# Substitutions in a minibinder against a TrfB protein

The target was the TrfB transcriptional repressor protein domain-containing protein from Photobacterium.

Target sequence: MKRLSGIKLEHIAACLAVHSLRDIPQLNRDAVLWAAKNGQSSSVAAARSGIHYKMVSRAAKKVLETHQIMMQAYLDIEPDPITMHGNTKEAKEIRKERKAKLLQYNLKK

Starting binder: SRERRLRRALRLIMRRLRERIRELKKSFPKGSKERKRFLKKVKYIMRIFRSGAEDYPDLLEEIDRFERYAEEFA

The predicted pose of the binder on its target:
């Protein structure tokens, strides 16, 4: 799952644990973890689990958002500006700089 | 400011973890494997925030207090 590439399974599991079962049902959690462990897409994981691919994709997005919130504990990086302020040109530029910063930290590990 | 952003992130995550604790209380008894497994997730998450909060003693106190709350829940 490219969206979660470079994030350890333990961290993904912690990000899932933050959300209620109403928000992320158990089957969706299992599909995200399987896809991350095996390097597969949301579509492949959804087909394997017998659920709609949007359920896996939405769950993966929530994991990424939670991961980004937790990364503020290590990095002086603002939250995703598109989530906070909408999809503006300014927000897109800030997001681009933010991604570059995150990549640099991942490479140093 | 970095402190404000960190405080906001910590409190958001704690709120969600409290909701999860209330949910788990309805489904699983004290001392169960499910509660203990969740406590491990809480400790993992609090370790991350504690690392970022080294310069903010009031946040470290909030983290410690929340971790004790989670330990008593488990």
């Amino acid at each position: 799952m490219k969206r979660l590439s470079g994030i350890k399974l333990e961290h993904i599991a912690a990000c899932l644990a933050v959300h209620s079962l109403r928000d992320i049902p158990q089957l969706n959690r299992d599909a995200v973890l399987w896809a991350a462990k095996n390097g597969q897409s949301s579509s492949v994981a959804a087909a394997r689990s017998g659920i709609h691919y949007k359920m896996v994709s939405r769950a993966a997005k929530k994991v990424l958002e939670t991961h980004q919130i937790m990364m503020q504990a290590y990095l002086d990086i603002e939250p995703d500006p598109i989530t906070m302020h909408g999809n503006t040109k300014e927000a897109k530029e800030i997001r681009k700089e933010r991604k570059a910063k995150l990549l640099q930290y991942n490479l140093k590990k | 400011s970095r402190e404000r952003r960190l405080r906001r992130a910590l409190r958001l995550i704690m709120r969600r973890l409290r909701e999860r604790i209330r949910e788990l209380k309805k489904s699983f008894p004290k001392g169960s494997k499910e509660r203990k497994r969740f406590l491990k997730k809480v400790k993992y998450i609090m370790r991350i925030f504690r690392s970022g909060a080294e310069d903010y003693p009031d946040l470290l106190e909030e983290i410690d207090r929340f971790e004790r709350y989670a330990e008593e829940f488990a």

Every structure here was predicted, and every verdict on binding was computed from those models rather than measured.

## Side chains along the binder's first two helices

The first variant changed the binder's serine 51, which rested against target Tyr74 from helix 2, to alanine. Against the starting design, it won by a wide margin on predicted affinity and became the parent, the design on which further substitutions were made. Ala51 kept no steady target contact, so the contacts did not explain the gain; alanine's stronger preference for helices may have contributed.

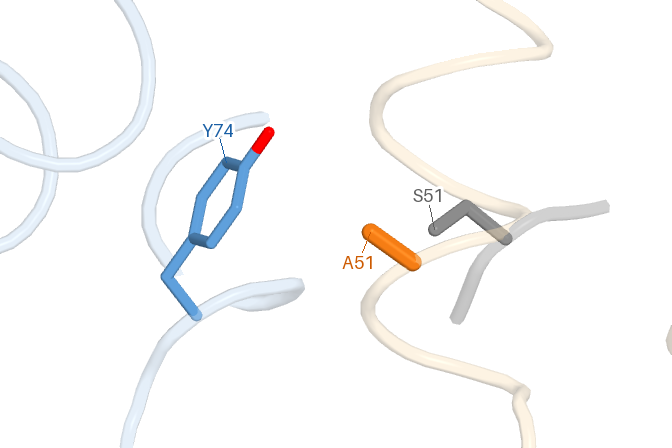
Serine 51 to alanine near target Tyr74, with the old side chain gray, the new one orange and target residues blue. Dashes in these pictures mark polar contacts in a single prediction; the text follows the consensus of the predictions, so the two can differ.

Arginine 16, which lay against target Val18 from helix 1, was changed to glycine. The binder's predicted hold became far looser, and the parent was kept. The variant could not be placed reliably on the target. Glycine probably both removed the packing supplied by arginine's hydrocarbon stem and weakened the helix.

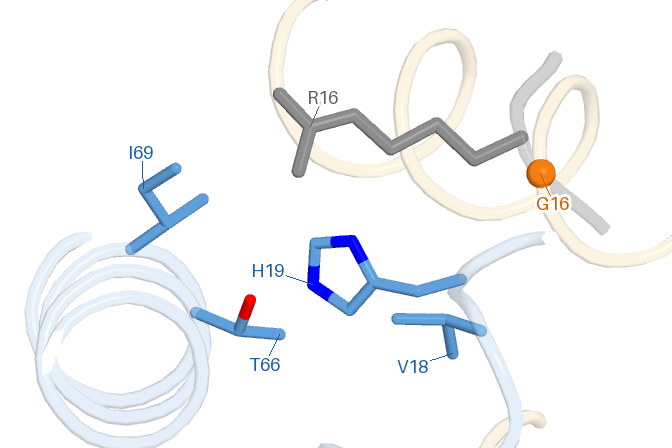
Arginine 16 to glycine, with target Val18, His19, Thr66 and Ile69.

Tyrosine 44 to alanine replaced a helix 2 ring that touched target Glu10, His11 and Ala14 and hydrogen-bonded to that histidine. It seemed to hurt predicted binding badly and was dropped. No convincing complex emerged, plausibly because a methyl group could neither cover that surface nor form the bond.

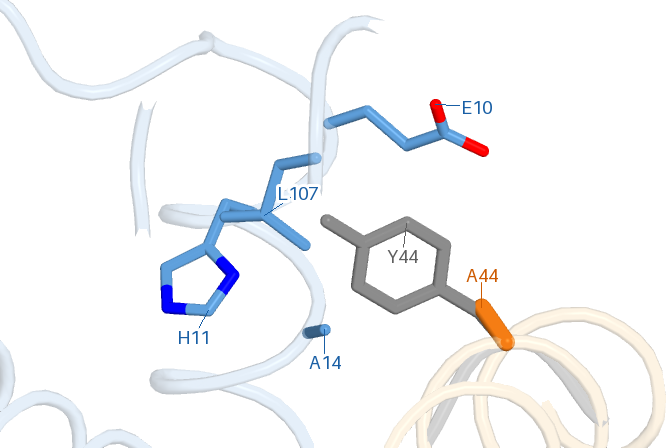
Tyrosine 44 to alanine, overlaid on the parent's pose, with target Glu10, His11 and Ala14.

Arginine 5 to valine came with phenylalanine 49 to valine. In the parent, Arg5 grazed target Gln72 and Phe49 sat against target Ala73. This variant lost heavily to the parent on predicted affinity. The binder lay differently, with Val5 against target Ala13 and Ala17 and Val49 just brushing target Val18. Shortening either side chain could have undermined the original arrangement.

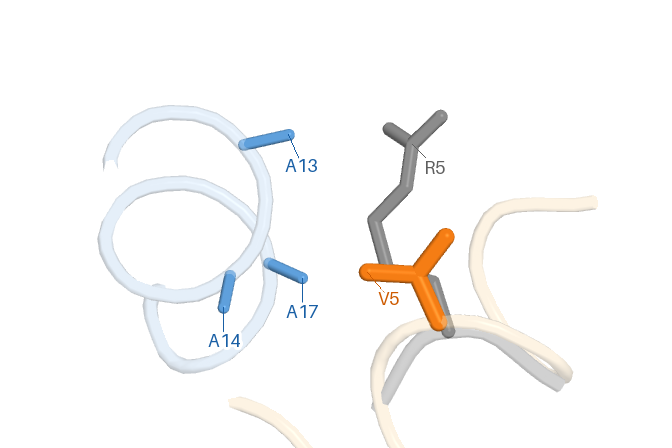
Arginine 5 to valine, with the parent overlaid on the new pose, beside target Ala13, Ala14 and Ala17.

Arginine 16 to tyrosine was paired with isoleucine 45 to leucine. Arg16 had touched target Val18, while Ile45 nestled against target Ala14 and Met70. The modelled grip was far looser, so the parent stayed. No dependable placement was found. A rigid ring or a differently branched side chain might have fitted poorly, but their effects could not be separated.

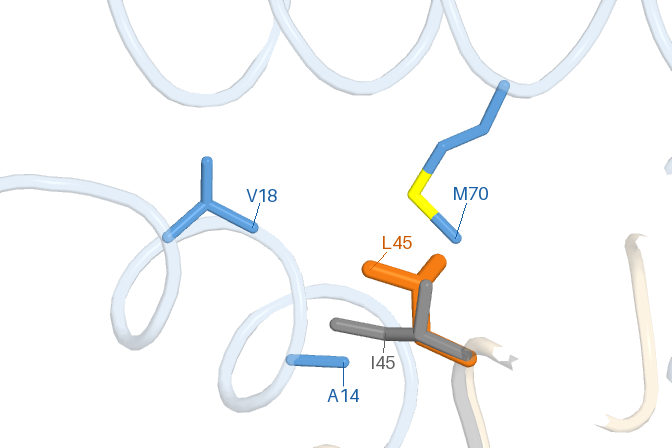
Isoleucine 45 to leucine, overlaid on the parent's pose, with target Ala14, Val18 and Met70.

Leucine 6 to tyrosine and tyrosine 44 to aspartate altered, respectively, a contact with target Ala73 and the ring covering target Glu10, His11 and Ala14. The pair appeared very harmful to predicted binding and was discarded. The binder's position was uncertain. Aspartate may have repelled target Glu10 besides giving up the ring, and Tyr6 may have been too bulky.

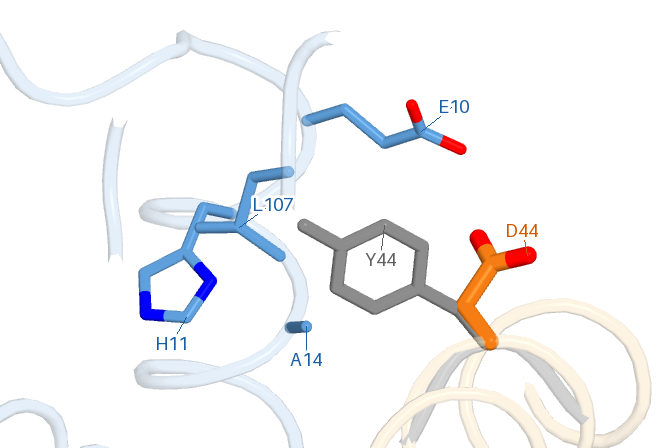
Tyrosine 44 to aspartate, overlaid on the parent's pose, with target Glu10, His11 and Ala14.

## The target's alanine patch, nearby loop and Asp76

Glutamate 19 to arginine was combined with lysine 41 to phenylalanine. Glu19, in helix 1, had no steady target contact; Lys41, in helix 2, lay across target Ala13, Ala14 and Ala17. The variant beat the parent on predicted affinity, and both substitutions were carried forward.

Phe41 covered the same alanines, whose small nonpolar side chains plausibly suited a ring better than a charged lysine. Arg19 sat near target Arg22, normally an unfavorable pairing. Elsewhere, binder Glu23 gained a hydrogen bond to target Ser20, while binder Arg20 stopped touching that serine. Neither substitution could be credited alone.

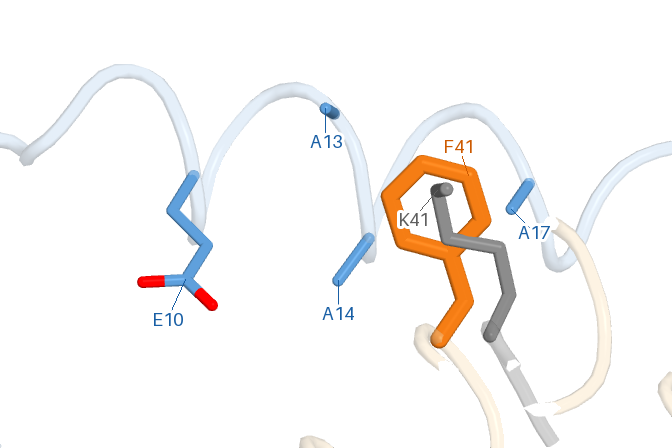
Lysine 41 to phenylalanine, with target Glu10, Ala13, Ala14 and Ala17.

On this parent, arginine 16 to glycine was joined by lysine 43 to leucine. Arg16 still leaned on target Val18, whereas Lys43 had no consistent partner on the target. The predicted hold was much looser, and neither was kept. No trustworthy complex formed, and the earlier result with Gly16 suggested that it was sufficient cause.

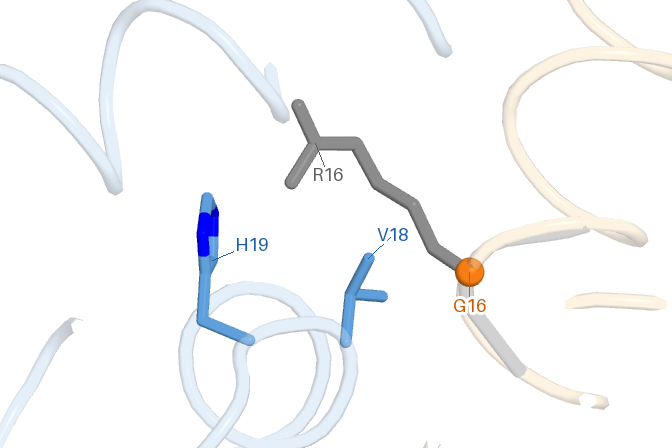
Arginine 16 to glycine, overlaid on the parent's pose, with target Val18 and His19.

Arginine 4 to glutamate and arginine 5 to valine altered the start of helix 1. Arg4 made no steady target contact, but in this parent Arg5 formed a salt bridge with target Asp76. Predicted binding seemed to suffer greatly, and the parent remained. The binder found no reliable position, perhaps because it had lost the bridge and become less positive near an acidic stretch of the target.

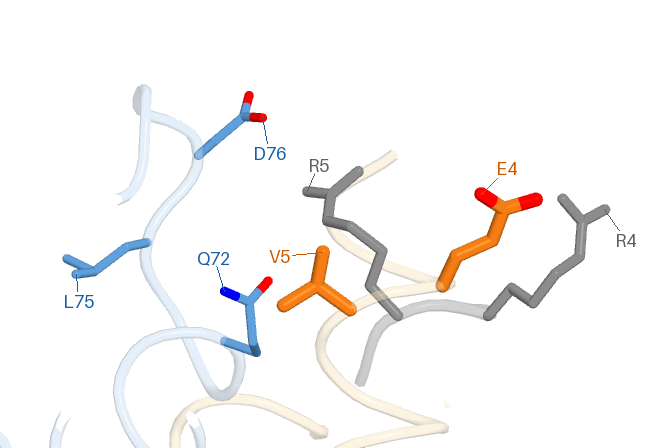
Arginine 4 to glutamate and arginine 5 to valine, overlaid on the parent's pose, with target Gln72, Leu75 and Asp76.

Arginine 19, close to target Arg22, was changed to lysine. The variant tied with the parent on predicted affinity and was not adopted. Lys19 had no lasting target contact, and binder Arg20 again touched target Ser20. The tie suggested that the neighboring like charges had cost little.

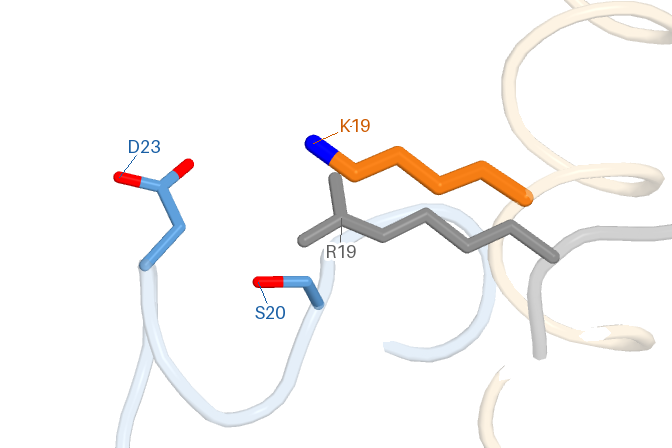
Arginine 19 to lysine, with target Ser20 and Asp23.

Arginine 16 to methionine accompanied tyrosine 44 to phenylalanine. Arg16 had met target Val18, and Tyr44 had covered target Glu10, His11 and Ala14. The computed hold was far looser, leaving the parent in place. No credible binding arrangement appeared. Both substitutions kept nonpolar bulk but removed polar ends, so arginine's charged group, tyrosine's hydroxyl or both probably mattered.

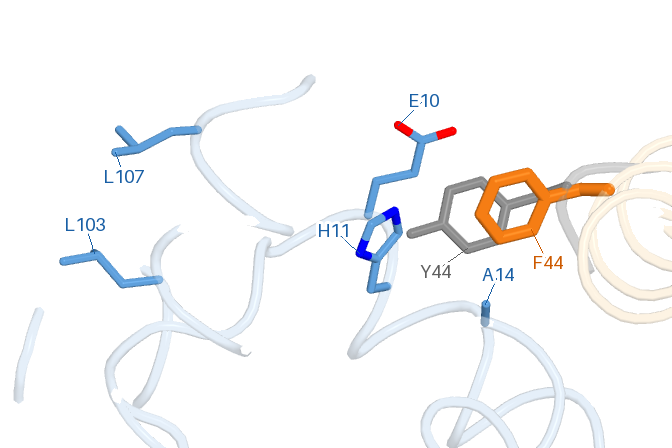
Tyrosine 44 to phenylalanine, with target Glu10, His11, Ala14, Leu103 and Leu107.

Glutamate 23 to asparagine came with alanine 53 to tryptophan. Glu23 touched and hydrogen-bonded to target Ser20, while Ala53 had no steady target contact. The pair seemed to damage predicted binding severely and was set aside. The binder's placement was unresolved. Asparagine might have been too short to reach the serine, or tryptophan might have disturbed the binder's own fold.

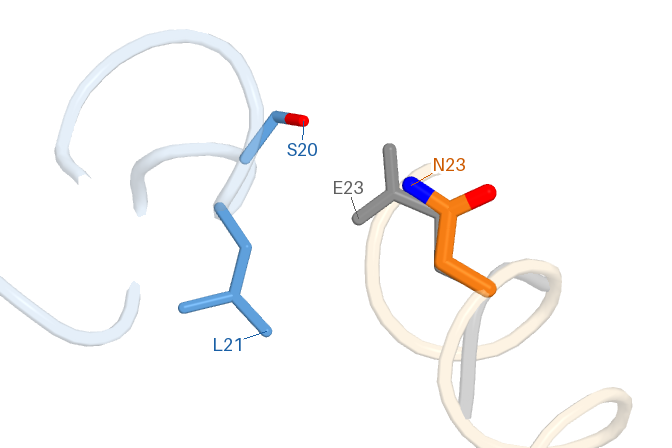
Glutamate 23 to asparagine, overlaid on the parent's pose, with target Ser20 and Leu21.

## Helix 1 against target Val18, Ile69 and Ala73

Leucine 12 to glutamine was paired with tyrosine 69 to glutamate. Leu12 touched target Ile69; the binder's Tyr69, in helix 3, made no regular target contact. The variant drew level with the parent on predicted affinity and was not retained. Gln12 still met target Ile69, suggesting that this contact tolerated a polar residue. Binder Arg19 was no longer near target Arg22, with no evident benefit.

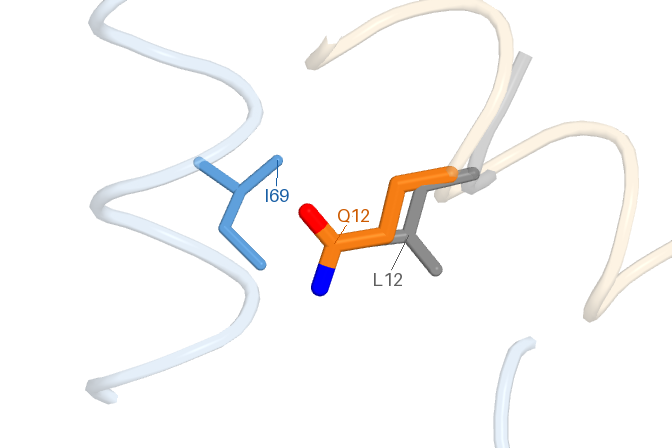
Leucine 12 to glutamine, with target Ile69.

Arginine 16 to glycine was then made alone on this parent, again at the contact with target Val18. The predicted grip loosened sharply, and the variant was dropped. Once more there was no reliable complex, implying that Arg19 and Phe41 could not compensate for the missing side chain.

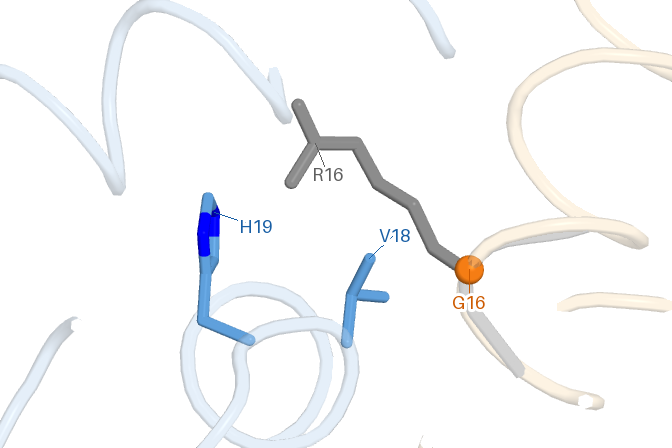
Arginine 16 to glycine, overlaid on the parent's pose, beside target Val18 and His19.

Arginine 5 to serine and isoleucine 13 to valine changed the salt-bridge partner of target Asp76 and a residue resting on target Ile69. Together they appeared to weaken predicted binding greatly, so the parent stood. The model gave no firm placement, and either lost charge pairing or reduced packing could have been responsible.

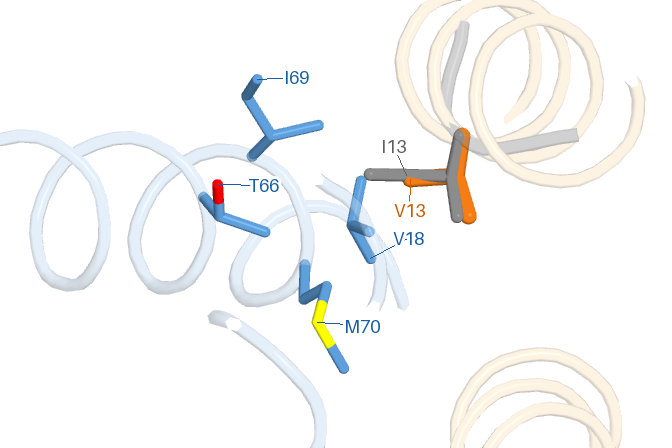
Isoleucine 13 to valine, overlaid on the parent's pose, with target Val18, Thr66, Ile69 and Met70.

Isoleucine 13 to valine was next made by itself, at the same contact with target Ile69. It lost to the parent by a wide margin on predicted affinity. The binder again lacked a convincing position. Valine is only one carbon smaller, so this site probably required a close fit, and the preceding loss could not be pinned on Ser5.

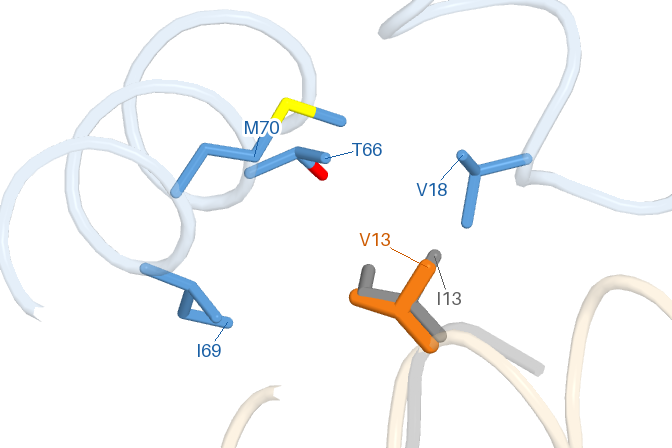
Isoleucine 13 to valine, with target Val18, Thr66, Ile69 and Met70.

Leucine 6, which sat against target Ala73, was changed to isoleucine. The predicted hold was neither appreciably tighter nor looser, and the parent was kept. Ile6 preserved the contact, and binder Arg2 gained a salt bridge with target Asp76. This site apparently accepted either branching pattern.

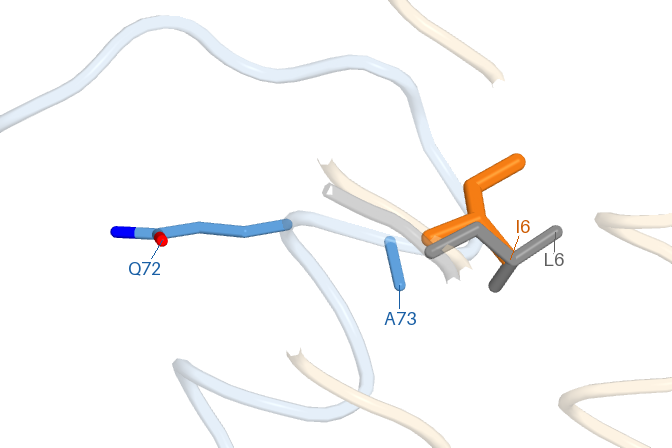
Leucine 6 to isoleucine, with target Gln72 and Ala73.

## The whole interface

The best design carried serine 51 to alanine, glutamate 19 to arginine and lysine 41 to phenylalanine. Its interface was modelled with confidence, and its predicted binding was far better than the starting design's.

Final binder: SRERRLRRALRLIMRRLRRRIRELKKSFPKGSKERKRFLKFVKYIMRIFRAGAEDYPDLLEEIDRFERYAEEFA

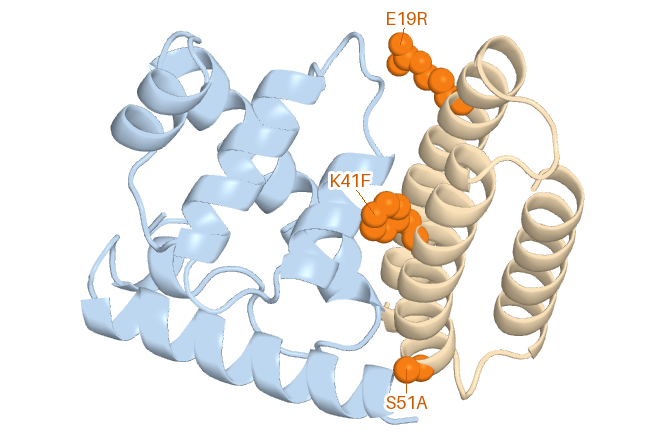
The final complex, with the target pale blue, the binder pale orange and side chains that differ from the start as orange spheres.

The predictions favored two binder helices presenting closely fitted, mostly nonpolar side chains. On helix 1, they favored isoleucine at 13 against target Ile69 and arginine at 16 against target Val18; on helix 2, tyrosine at 44, hydrogen-bonded to target His11. Single substitutions supported each of these, along with alanine over serine at 51.

Evidence from paired substitutions was less direct. It favored an aromatic residue at binder position 41 over the target's alanines, hydrophobic Ile45 and Phe49 against target Met70, and polar partners at the edges: Arg5 for target Asp76 and Glu23 for target Ser20. Binder positions 6, 12 and 19 tolerated isoleucine, glutamine and lysine, respectively. Above all, the predictions argued against shrinking the binder's Ile13, Arg16 or Tyr44, or stripping the polar ends from the latter two together.